Scientist: The surface this antibody Fv covers is a largely helical face and the C-terminal tail of small ribosomal subunit protein uS15, from unclassified Elusimicrobiota.

The target sequence is MAITKEAKKTIIDEYRANPKDSGSSAVQIAILTRQIENLANHFKAASKDYASRQGLLKMVSRRKQLLNYLKKSSPERYQQIIQKLDLRK

The starting design, numbered sequentially along each chain, is VH: QVQLVESGGGVVQPGRSLRLSCAASGFAFEFTHMHWVRQTTGKGLEWVAIIDYDGDEKYYADSVKGRLTISRDNSKNTLYLQMNSLRVEDTALYYCARDLNYLFTRRDAFDIWGQGTMVTVSS VL: DIQMTQSPSTLSASVGDRVTITCRASQSVSYRLAWYQQKPGKAPNLLIYKADTLQSGVPSRFSGSGSGTEFTLTISSLQPDDFATYYCQQYEDYGTFGQGTRVEIK

Folding the sequences together gives this model.
């Protein structure tokens, strides 16, 4: 359930801090949020697809790490990103 | 198929302790934020506590801070509420509830509730 | 501490009536407002979240509206199954419930 190259580029363009930013914490959080959403239906029930389940867990944990980092390093950008993506705490 | 079942309620004297359990089944428990909510005939519904999906963050209503502790064991699909220094005012039917946003850090409304377990604190 | 006040506390109505319940917040909760239905001896059931989004399986006669500090639950044509107690809940800040509105048979 990967995102397309076009969707990824759209996210990078929307969330970049400057024209050269393609890998900042905010961009990574936005990409992960879309990837998590794309996998959400796969796990509505307790699925025995453990490989995909582990992959989703890793994405959620990675996003939490990035959110925690952004909250400490750039509180203003953190607030902007959680509002734009509807992520709160 | 999705189910939450509370247990561990009972009648205790003020100042005593109880531990409530909530057994979860039919969903990916380790992805969800979980809540405790209590209910009395006179006061209605009162939110008690939340624990995030991995147990890293916990928050409590002011009325229970320092006395009640929420925890979870994701390997057993079980949510807990440790209740210490119980007061008559803690008498209530205690529900566990699942946060609607089971895949996100953002909290939402509660879409699945257990049947509740009764806690009575009396002399 | 966001306080939630429902009105009325009790409402008498007949089958087929349009029923309106109001919930007021002490400060803005944006759109983060839920409505629950509870029947005696049962756990609450989620009806509406995000102020106006119907939970799956909830009949279309239920609707929600509002934002910020004032919210409304409407039942367009009351059915026998709808006699129950209704609670609002804000979840902008950890969650606070209104005191409930009991809908009774007239």
């Amino acid at each position: 359930m990967a995102i397309t190259k076009e969707a990824k580029k759209t996210i990078i363009d929307e969330y970049r801090a400057n024209p050269k930013d393609s890998g900042s914490s905010a961009v990574q959080i936005a990409i992960l949020t879309r990837q998590i959403e794309n996998l959400a239906n796969h796990f509505k029930a307790a699925s025995k697809d453990y490989a995909s389940r582990q992959g989703l867990l890793k994405m959620v944990s990675r996003r939490k790490q990035l959110l925690n980092y952004l909250k400490k390093s750039s509180p203003e950008r953190y607030q902007q990103i959680i509002q734009k993506l509807d992520l709160r705490k | 198929q999705v189910q939450l079942v509370e247990s561990g309620g009972g009648v205790v004297q003020p100042g005593r302790s109880l531990r409530l359990s909530c057994a979860a089944s039919g969903f990916a428990f380790e992805f969800t934020h979980m809540h405790w909510v209590r209910q009395t005939t006179g006061k209605g519904l009162e939110w008690v506590a939340i624990i995030d999906y991995d147990g890293d963050e916990k928050y409590y209503a002011d009325s229970v801070k320092g006395r009640l502790t929420i925890s979870r064991d994701n390997s057993k699909n079980t949510l807990y509420l440790q209740m210490n220094s119980l007061r008559v005012e803690d008498t209530a039917l205690y529900y566990c509830a699942r946060d609607l946003n089971y895949l996100f850090t953002r909290r939402d409304a509660f879409d699945i509730w257990g049947q509740g377990t009764m806690v009575t604190v009396s002399s | 501490d966001i306080q939630m006040t429902q009105s009325p506390s009790t409402l008498s109505a007949s089958v087929g009536d349009r029923v309106t319940i109001t919930c007021r917040a002490s400060q803005s909760v944006s759109y983060r407002l839920a409505w629950y239905q509870q029947k005696p001896g049962k756990a609450p059931n989620l009806l509406i979240y995000k102020a106006d989004t119907l939970q799956s399986g909830v009949p279309s006669r239920f609707s929600g509206s509002g934002s910020g500090t004032e919210f409304t639950l409407t039942i367009s044509s009351l059915q026998p199954d709808d006699f129950a107690t209704y609670y609002c809940q804000q979840y902008e800040d950890y969650g606070t419930f209104g005191q409930g509105t009991r809908v009774e048979i007239k």

What holds them together?

Colleague: All structures and binding effects here are predicted, not measured. Heavy F31 rests against target F43, L56 and L57. Around it are salt bridges: heavy E30 with target R53, heavy D52, D54 and D56 with target K64, heavy R106 and light R32 with target D86, and light E92 with target R88.

Scientist: What comes of heavy A28T, T32V, D52S and F110L?

Colleague: The design ranks level with the start, which remains the parent sequence. In CDR-H1, T28 leans on target R53, which alanine only grazes. In CDR-H2, S52 gives up the bridge to target K64. Heavy positions 32 and 110 make no lasting contact either way. The gain and loss may cancel, or both may be minor.

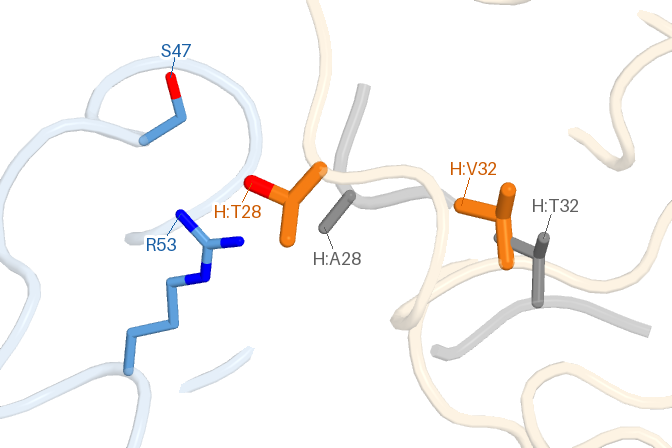
Heavy A28T and T32V near target S47 and R53, with old side chains gray, new ones orange and target residues blue. These views use one predicted model apiece and draw its polar contacts as dashes; the discussion ignores those that don't recur across predictions.

Scientist: And heavy A28T with L100R, N101R and Y102L in CDR-H3?

Colleague: The predicted effect is positive, and this becomes the parent sequence. Heavy R101 bridges target E37 and D86, where asparagine had no contact. Heavy L102 settles against target A40 and K44, which tyrosine only brushed. Heavy R100 gains a backbone hydrogen bond to target K44, despite their like charges. Heavy T28 and G26 form backbone bonds with target F43 and A46, while heavy Y53 and D56 lose some packing. Arginine suits the two acids, but no single change can take the credit.

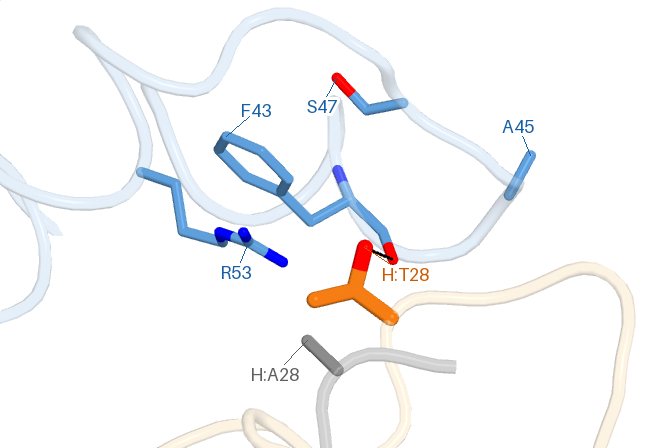
Heavy A28T beside target F43, A45, S47 and R53.

Scientist: What about light Y31S and E92D?

Colleague: The ranking hardly moves, so the parent sequence stays. In CDR-L1, Y31 only skims target D86, and serine loses that touch. In CDR-L3, E92 is already disengaged in this parent, and aspartate is too.

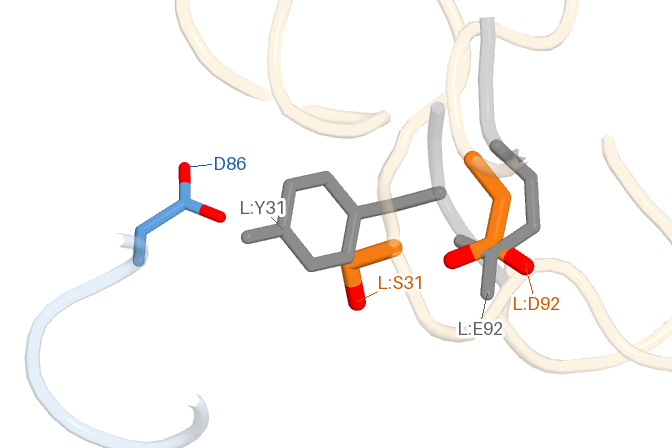
Light Y31S and E92D, with target D86.

Scientist: Suppose we combine heavy R101G, F104V and R106L with light R32H?

Colleague: That ranks lower. Glycine loses the bridges to target E37 and D86, and histidine, now against target R88, loses another to D86. Valine gives up phenylalanine's packing with target K64, L67 and R88, while leucine moves from target D86 and L87 to R88 and K89. Leaving the acids without these partners is a plausible cost.

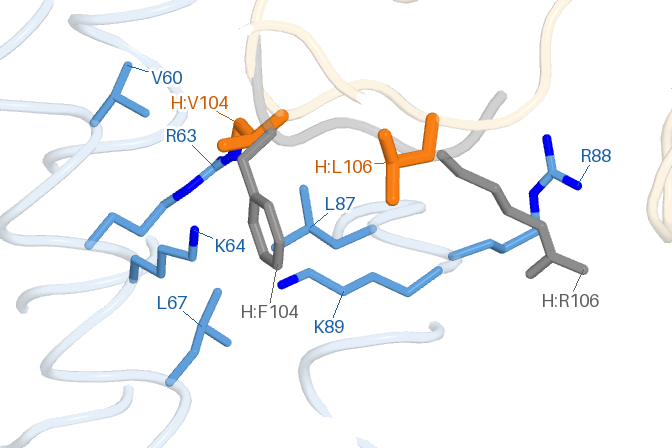
Heavy F104V and R106L among target R63, K64, L67, L87, R88 and K89.

Scientist: How do heavy F27W, D52L, Y59S and R101W fare?

Colleague: Their predicted effect is negative. The model cannot place this binder reliably, so its new contacts are unknown. In the parent sequence, heavy F27 touches target A45, heavy D52 bridges target R88, heavy R101 bridges the two acids, and heavy Y59 is free. Lost charge pairs or added bulk could be responsible.

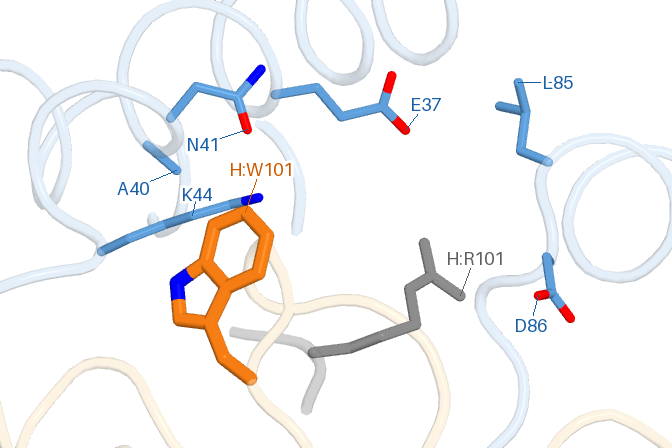
Heavy R101W with target E37, A40, N41, K44 and D86.

Scientist: What happens with heavy R101F and L103Y?

Colleague: The design ranks lower. Phenylalanine cannot form salt bridges and finds no replacement contact. Heavy L103 lay against the hydrophobic target L56 and V60, whereas tyrosine sits by target A40 and N41, hydrogen bonding to the latter. The binder shifts, and heavy residues 26 to 28 lose their hold on target F43, A45 and A46.

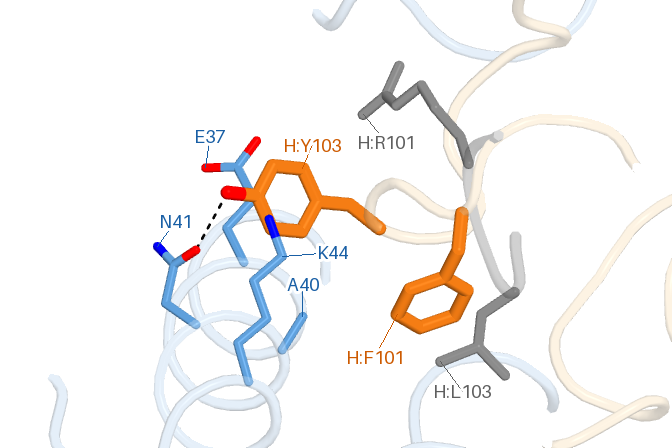
Heavy L103Y and R101F near target E37, A40, N41 and K44, with the old binder laid onto the new pose.

Scientist: And heavy T105N with R106K, also in CDR-H3?

Colleague: The effect is predicted to be negative, though the contacts don't show why. Lysine keeps arginine's backbone bond to target D86 and its packing with D86 and L87. Asparagine, like threonine, makes only glancing contacts.

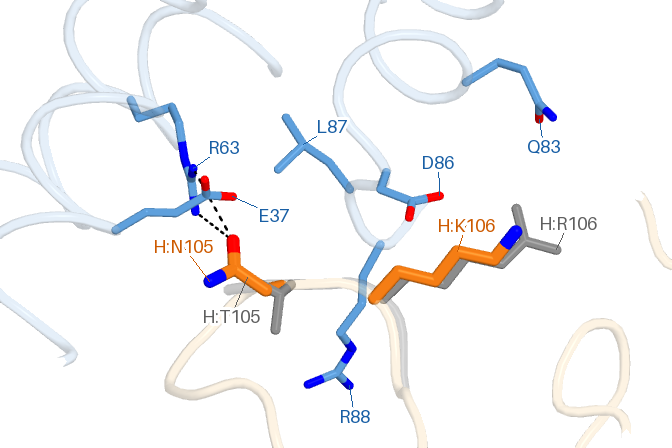
Heavy R106K and T105N near target E37, R63, D86, L87 and R88.

Scientist: Where do heavy R101Y and T105E leave us?

Colleague: Lower in the ranking. Heavy E105 gains packing and a backbone bond with target R88, but tyrosine loses the bridges to target E37 and D86. The binder shifts and again releases target F43, A45 and A46, which suggests that heavy R101 helps set its orientation.

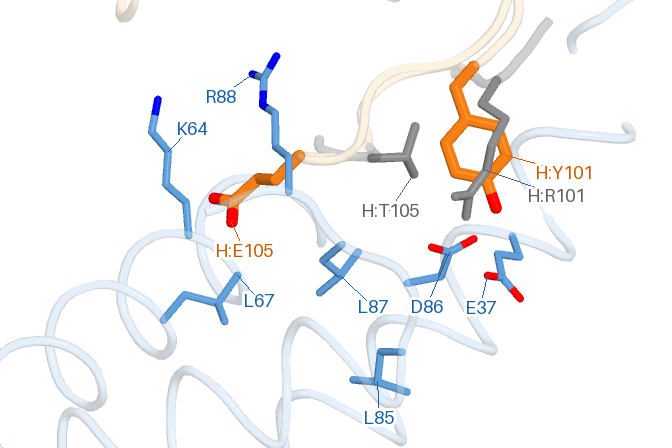
Heavy T105E and R101Y near target E37, D86, L87 and R88.

Scientist: What of heavy F31W and T105Y, plus light Y31N and R32D?

Colleague: The predicted effect is strongly negative. No dependable binding arrangement emerges, so any reason is conjecture. Tryptophan may crowd the site heavy F31 fills among target F43, R53, L56 and L57. Light R32D replaces a partner of target D86 with a like charge. The other two positions barely reached the target before.

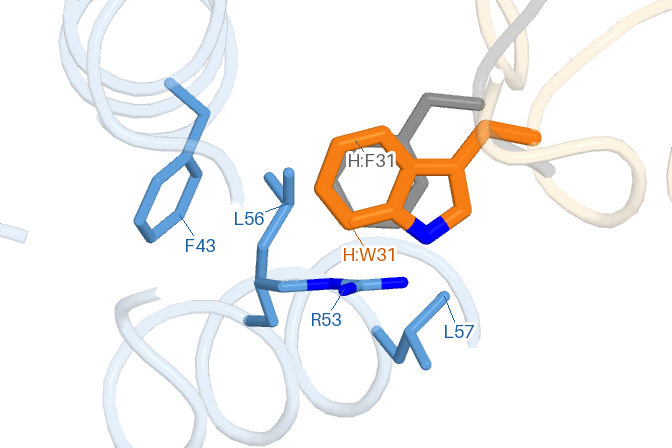
Heavy F31W with target F43, R53, L56 and L57.

Scientist: What does light E92D do alone?

Colleague: Its predicted effect is neutral, and it is not kept. Neither acid holds on to the target. Elsewhere, heavy R106 trades packing with target L87 for a bridge to D86.

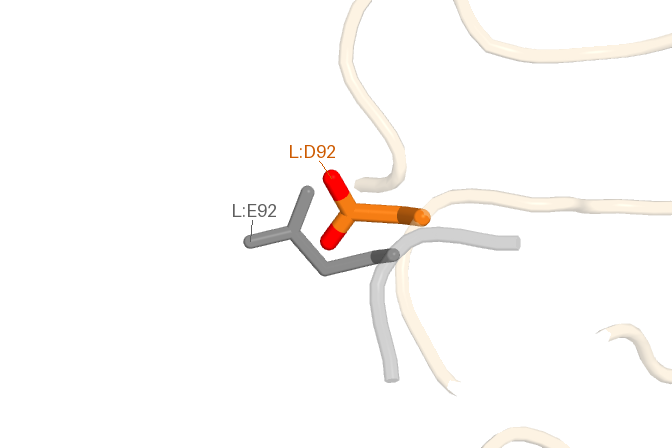
Light E92D, with no target residue close enough to draw.

Scientist: And light E92D together with heavy T32A?

Colleague: This ranks higher and becomes the parent sequence. Neither position engages the target before or after. However, heavy F27 and R98 now press against target K44, and heavy L102 reaches target F43, while heavy D52 loses its bridge to target R88. Since light E92D alone is neutral, T32A seems to matter, alone or in partnership. A smaller side chain may let the neighbouring loops settle closer.

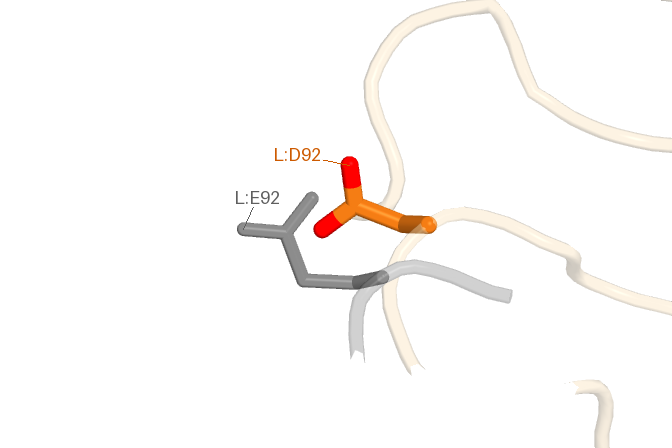
Light E92D, with no target residue within drawing range.

Scientist: How about heavy L102V in CDR-H3?

Colleague: It ranks far lower. Leucine nestles against target A40, F43 and K44, whereas valine only grazes A40. Both are hydrophobic, so valine probably lacks the reach or shape for this patch.

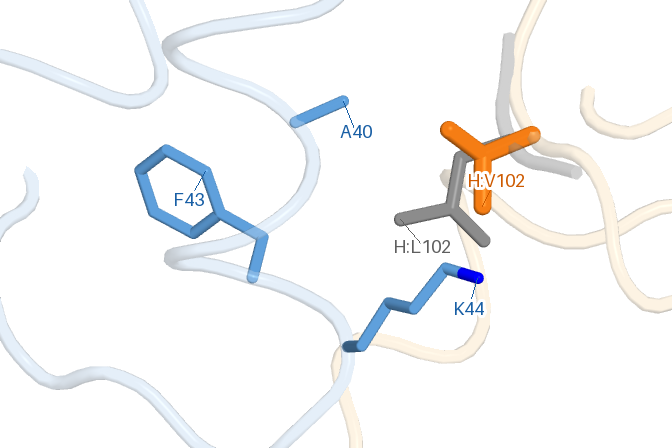
Heavy L102V beside target A40, F43 and K44.

Scientist: What follows from heavy F27M and light R32N?

Colleague: A negative predicted effect. Flexible methionine only brushes target K44 and A45, where the ring rested firmly. Asparagine loses the bridge to target D86, although light K50 picks one up. Either change could be the cause.

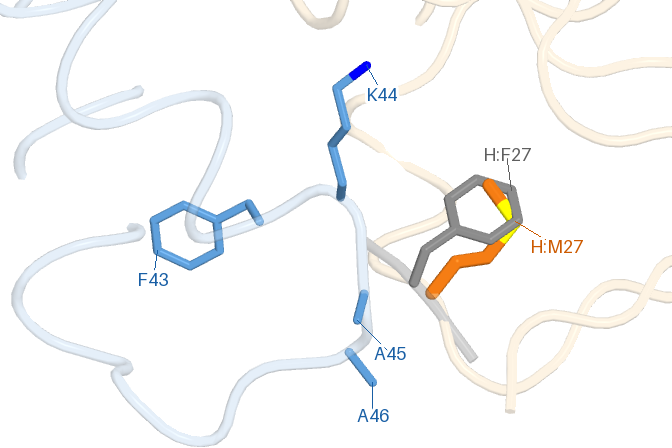
Heavy F27M near target F43, K44, A45 and A46.

Scientist: And heavy L102I?

Colleague: That ranks lower, though less sharply than valine. Isoleucine keeps target A40 but loses F43 and K44, and heavy F27, T28 and R98 also lose contacts there. It matches leucine in size, so shape seems important: both isoleucine and valine branch next to the backbone, while leucine branches farther out.

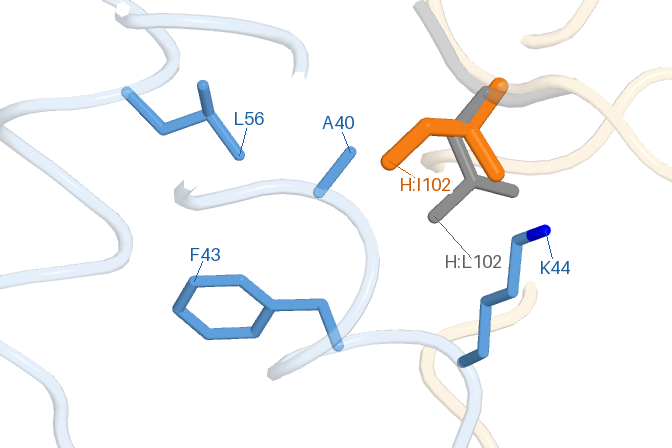
Heavy L102I with target A40, F43, K44 and L56.

Scientist: What is the outcome for heavy R106T?

Colleague: The predicted effect is positive, making this the parent sequence. Arginine bridged target D86 and lay along residues 86 to 88, whereas threonine makes just a backbone bond with R88. Heavy E57 switches its bridge from target R88 to K89, and heavy L103 gains a backbone bond to target R63, though heavy L102 lets go of target A40. A compact residue may let CDR-H3 and the tail fit together differently, enough to outweigh a lost salt bridge.

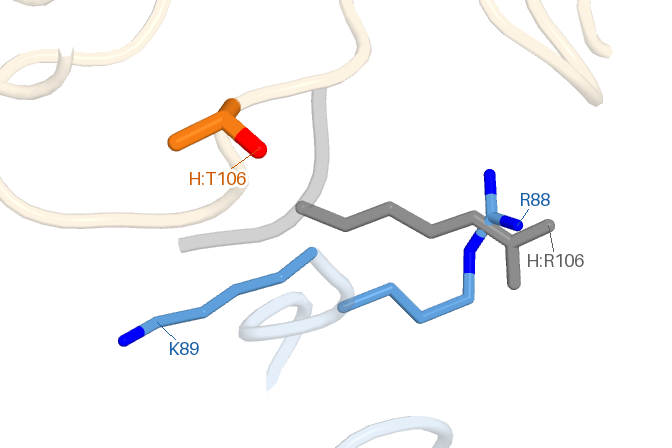
Heavy R106T near target R88 and K89, with the old binder laid onto the new pose.

Scientist: What about heavy R100L, R101K and F104Y with light D92E?

Colleague: The design ranks much lower. Lysine keeps the charge but loses both bridges to target E37 and D86, perhaps because it lacks arginine's broad hydrogen-bonding tip. Tyrosine sits by target K64, away from phenylalanine's site among target T33, I36, E37 and L87. Light D92, which bridges target R88 in this parent, loses contact as glutamate. Heavy L100 retains the backbone bond to target K44.

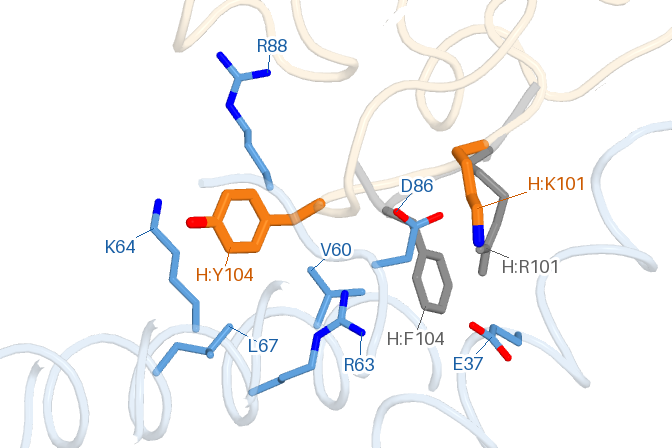
Heavy F104Y and R101K near target E37, K64, D86 and R88, with the old binder laid onto the new pose.

Scientist: And heavy D52S, R100H, F104V and T106L?

Colleague: Here the predicted effect is negative. Histidine adds a hydrogen bond to target K44, and heavy position 52 is out of contact either way. Valine keeps target I36 and E37 but loses T33 and L87, and leucine loses the backbone bond to target R88. Heavy D56 also releases target K64. These losses may outweigh the gain.

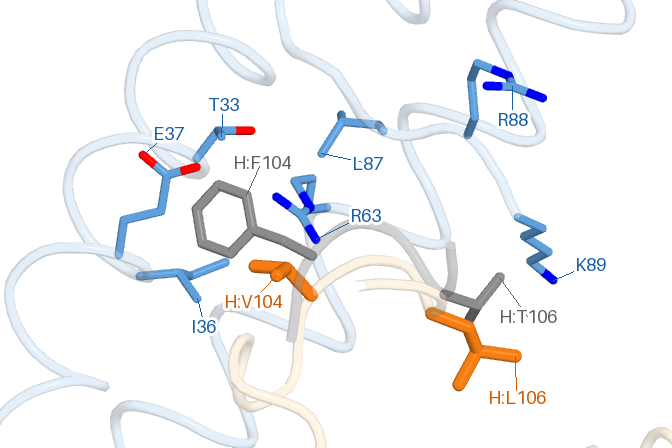
Heavy F104V and T106L among target T33, I36, E37, L87 and R88.

Scientist: Which design is best overall?

Colleague: The one carrying heavy A28T, T32A, L100R, N101R, Y102L and R106T with light E92D. It ranks far higher than the start, and its predicted interface is moderately confident.

Its sequence is VH: QVQLVESGGGVVQPGRSLRLSCAASGFTFEFAHMHWVRQTTGKGLEWVAIIDYDGDEKYYADSVKGRLTISRDNSKNTLYLQMNSLRVEDTALYYCARDRRLLFTTRDAFDIWGQGTMVTVSS VL: DIQMTQSPSTLSASVGDRVTITCRASQSVSYRLAWYQQKPGKAPNLLIYKADTLQSGVPSRFSGSGSGTEFTLTISSLQPDDFATYYCQQYDDYGTFGQGTRVEIK

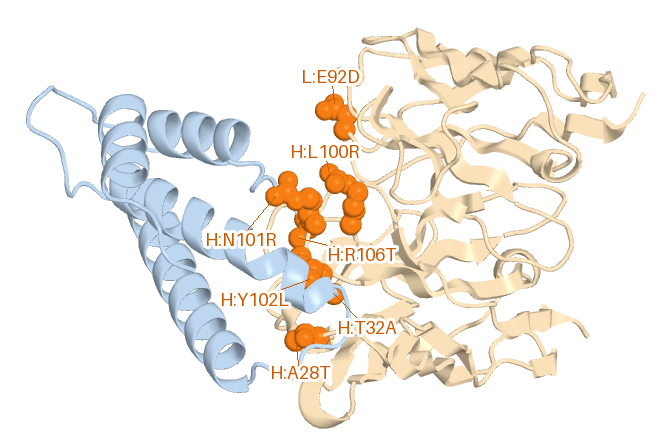
The whole final complex, with the target pale blue, the binder pale orange and side chains that differ from the start as orange spheres.

Scientist: So what does this target want from a binder?

Colleague: The predictions favor well-fitted hydrophobic side chains bordered by charge pairs. Single changes give the clearest evidence: leucine at heavy 102, against target F43 and K44, and threonine over arginine at heavy 106, beside the tail. Heavy F27, F31, L103 and F104 supply further packing, and the backbones of heavy G26 and T28 hold target A46 and F43. Alanine is favored at heavy 32, at least alongside light D92.

For charge, they favor arginine at heavy 101, between target E37 and D86. Every design replacing that arginine ranks lower, though always with other changes present. Acids at heavy 30, 54, 56 and 57 and light 92 meet target R53, K64, K89 and R88. The predictions argue against valine or isoleucine at heavy 102 and, less firmly, against replacing heavy F104 or removing the positive charges that face the target's acids.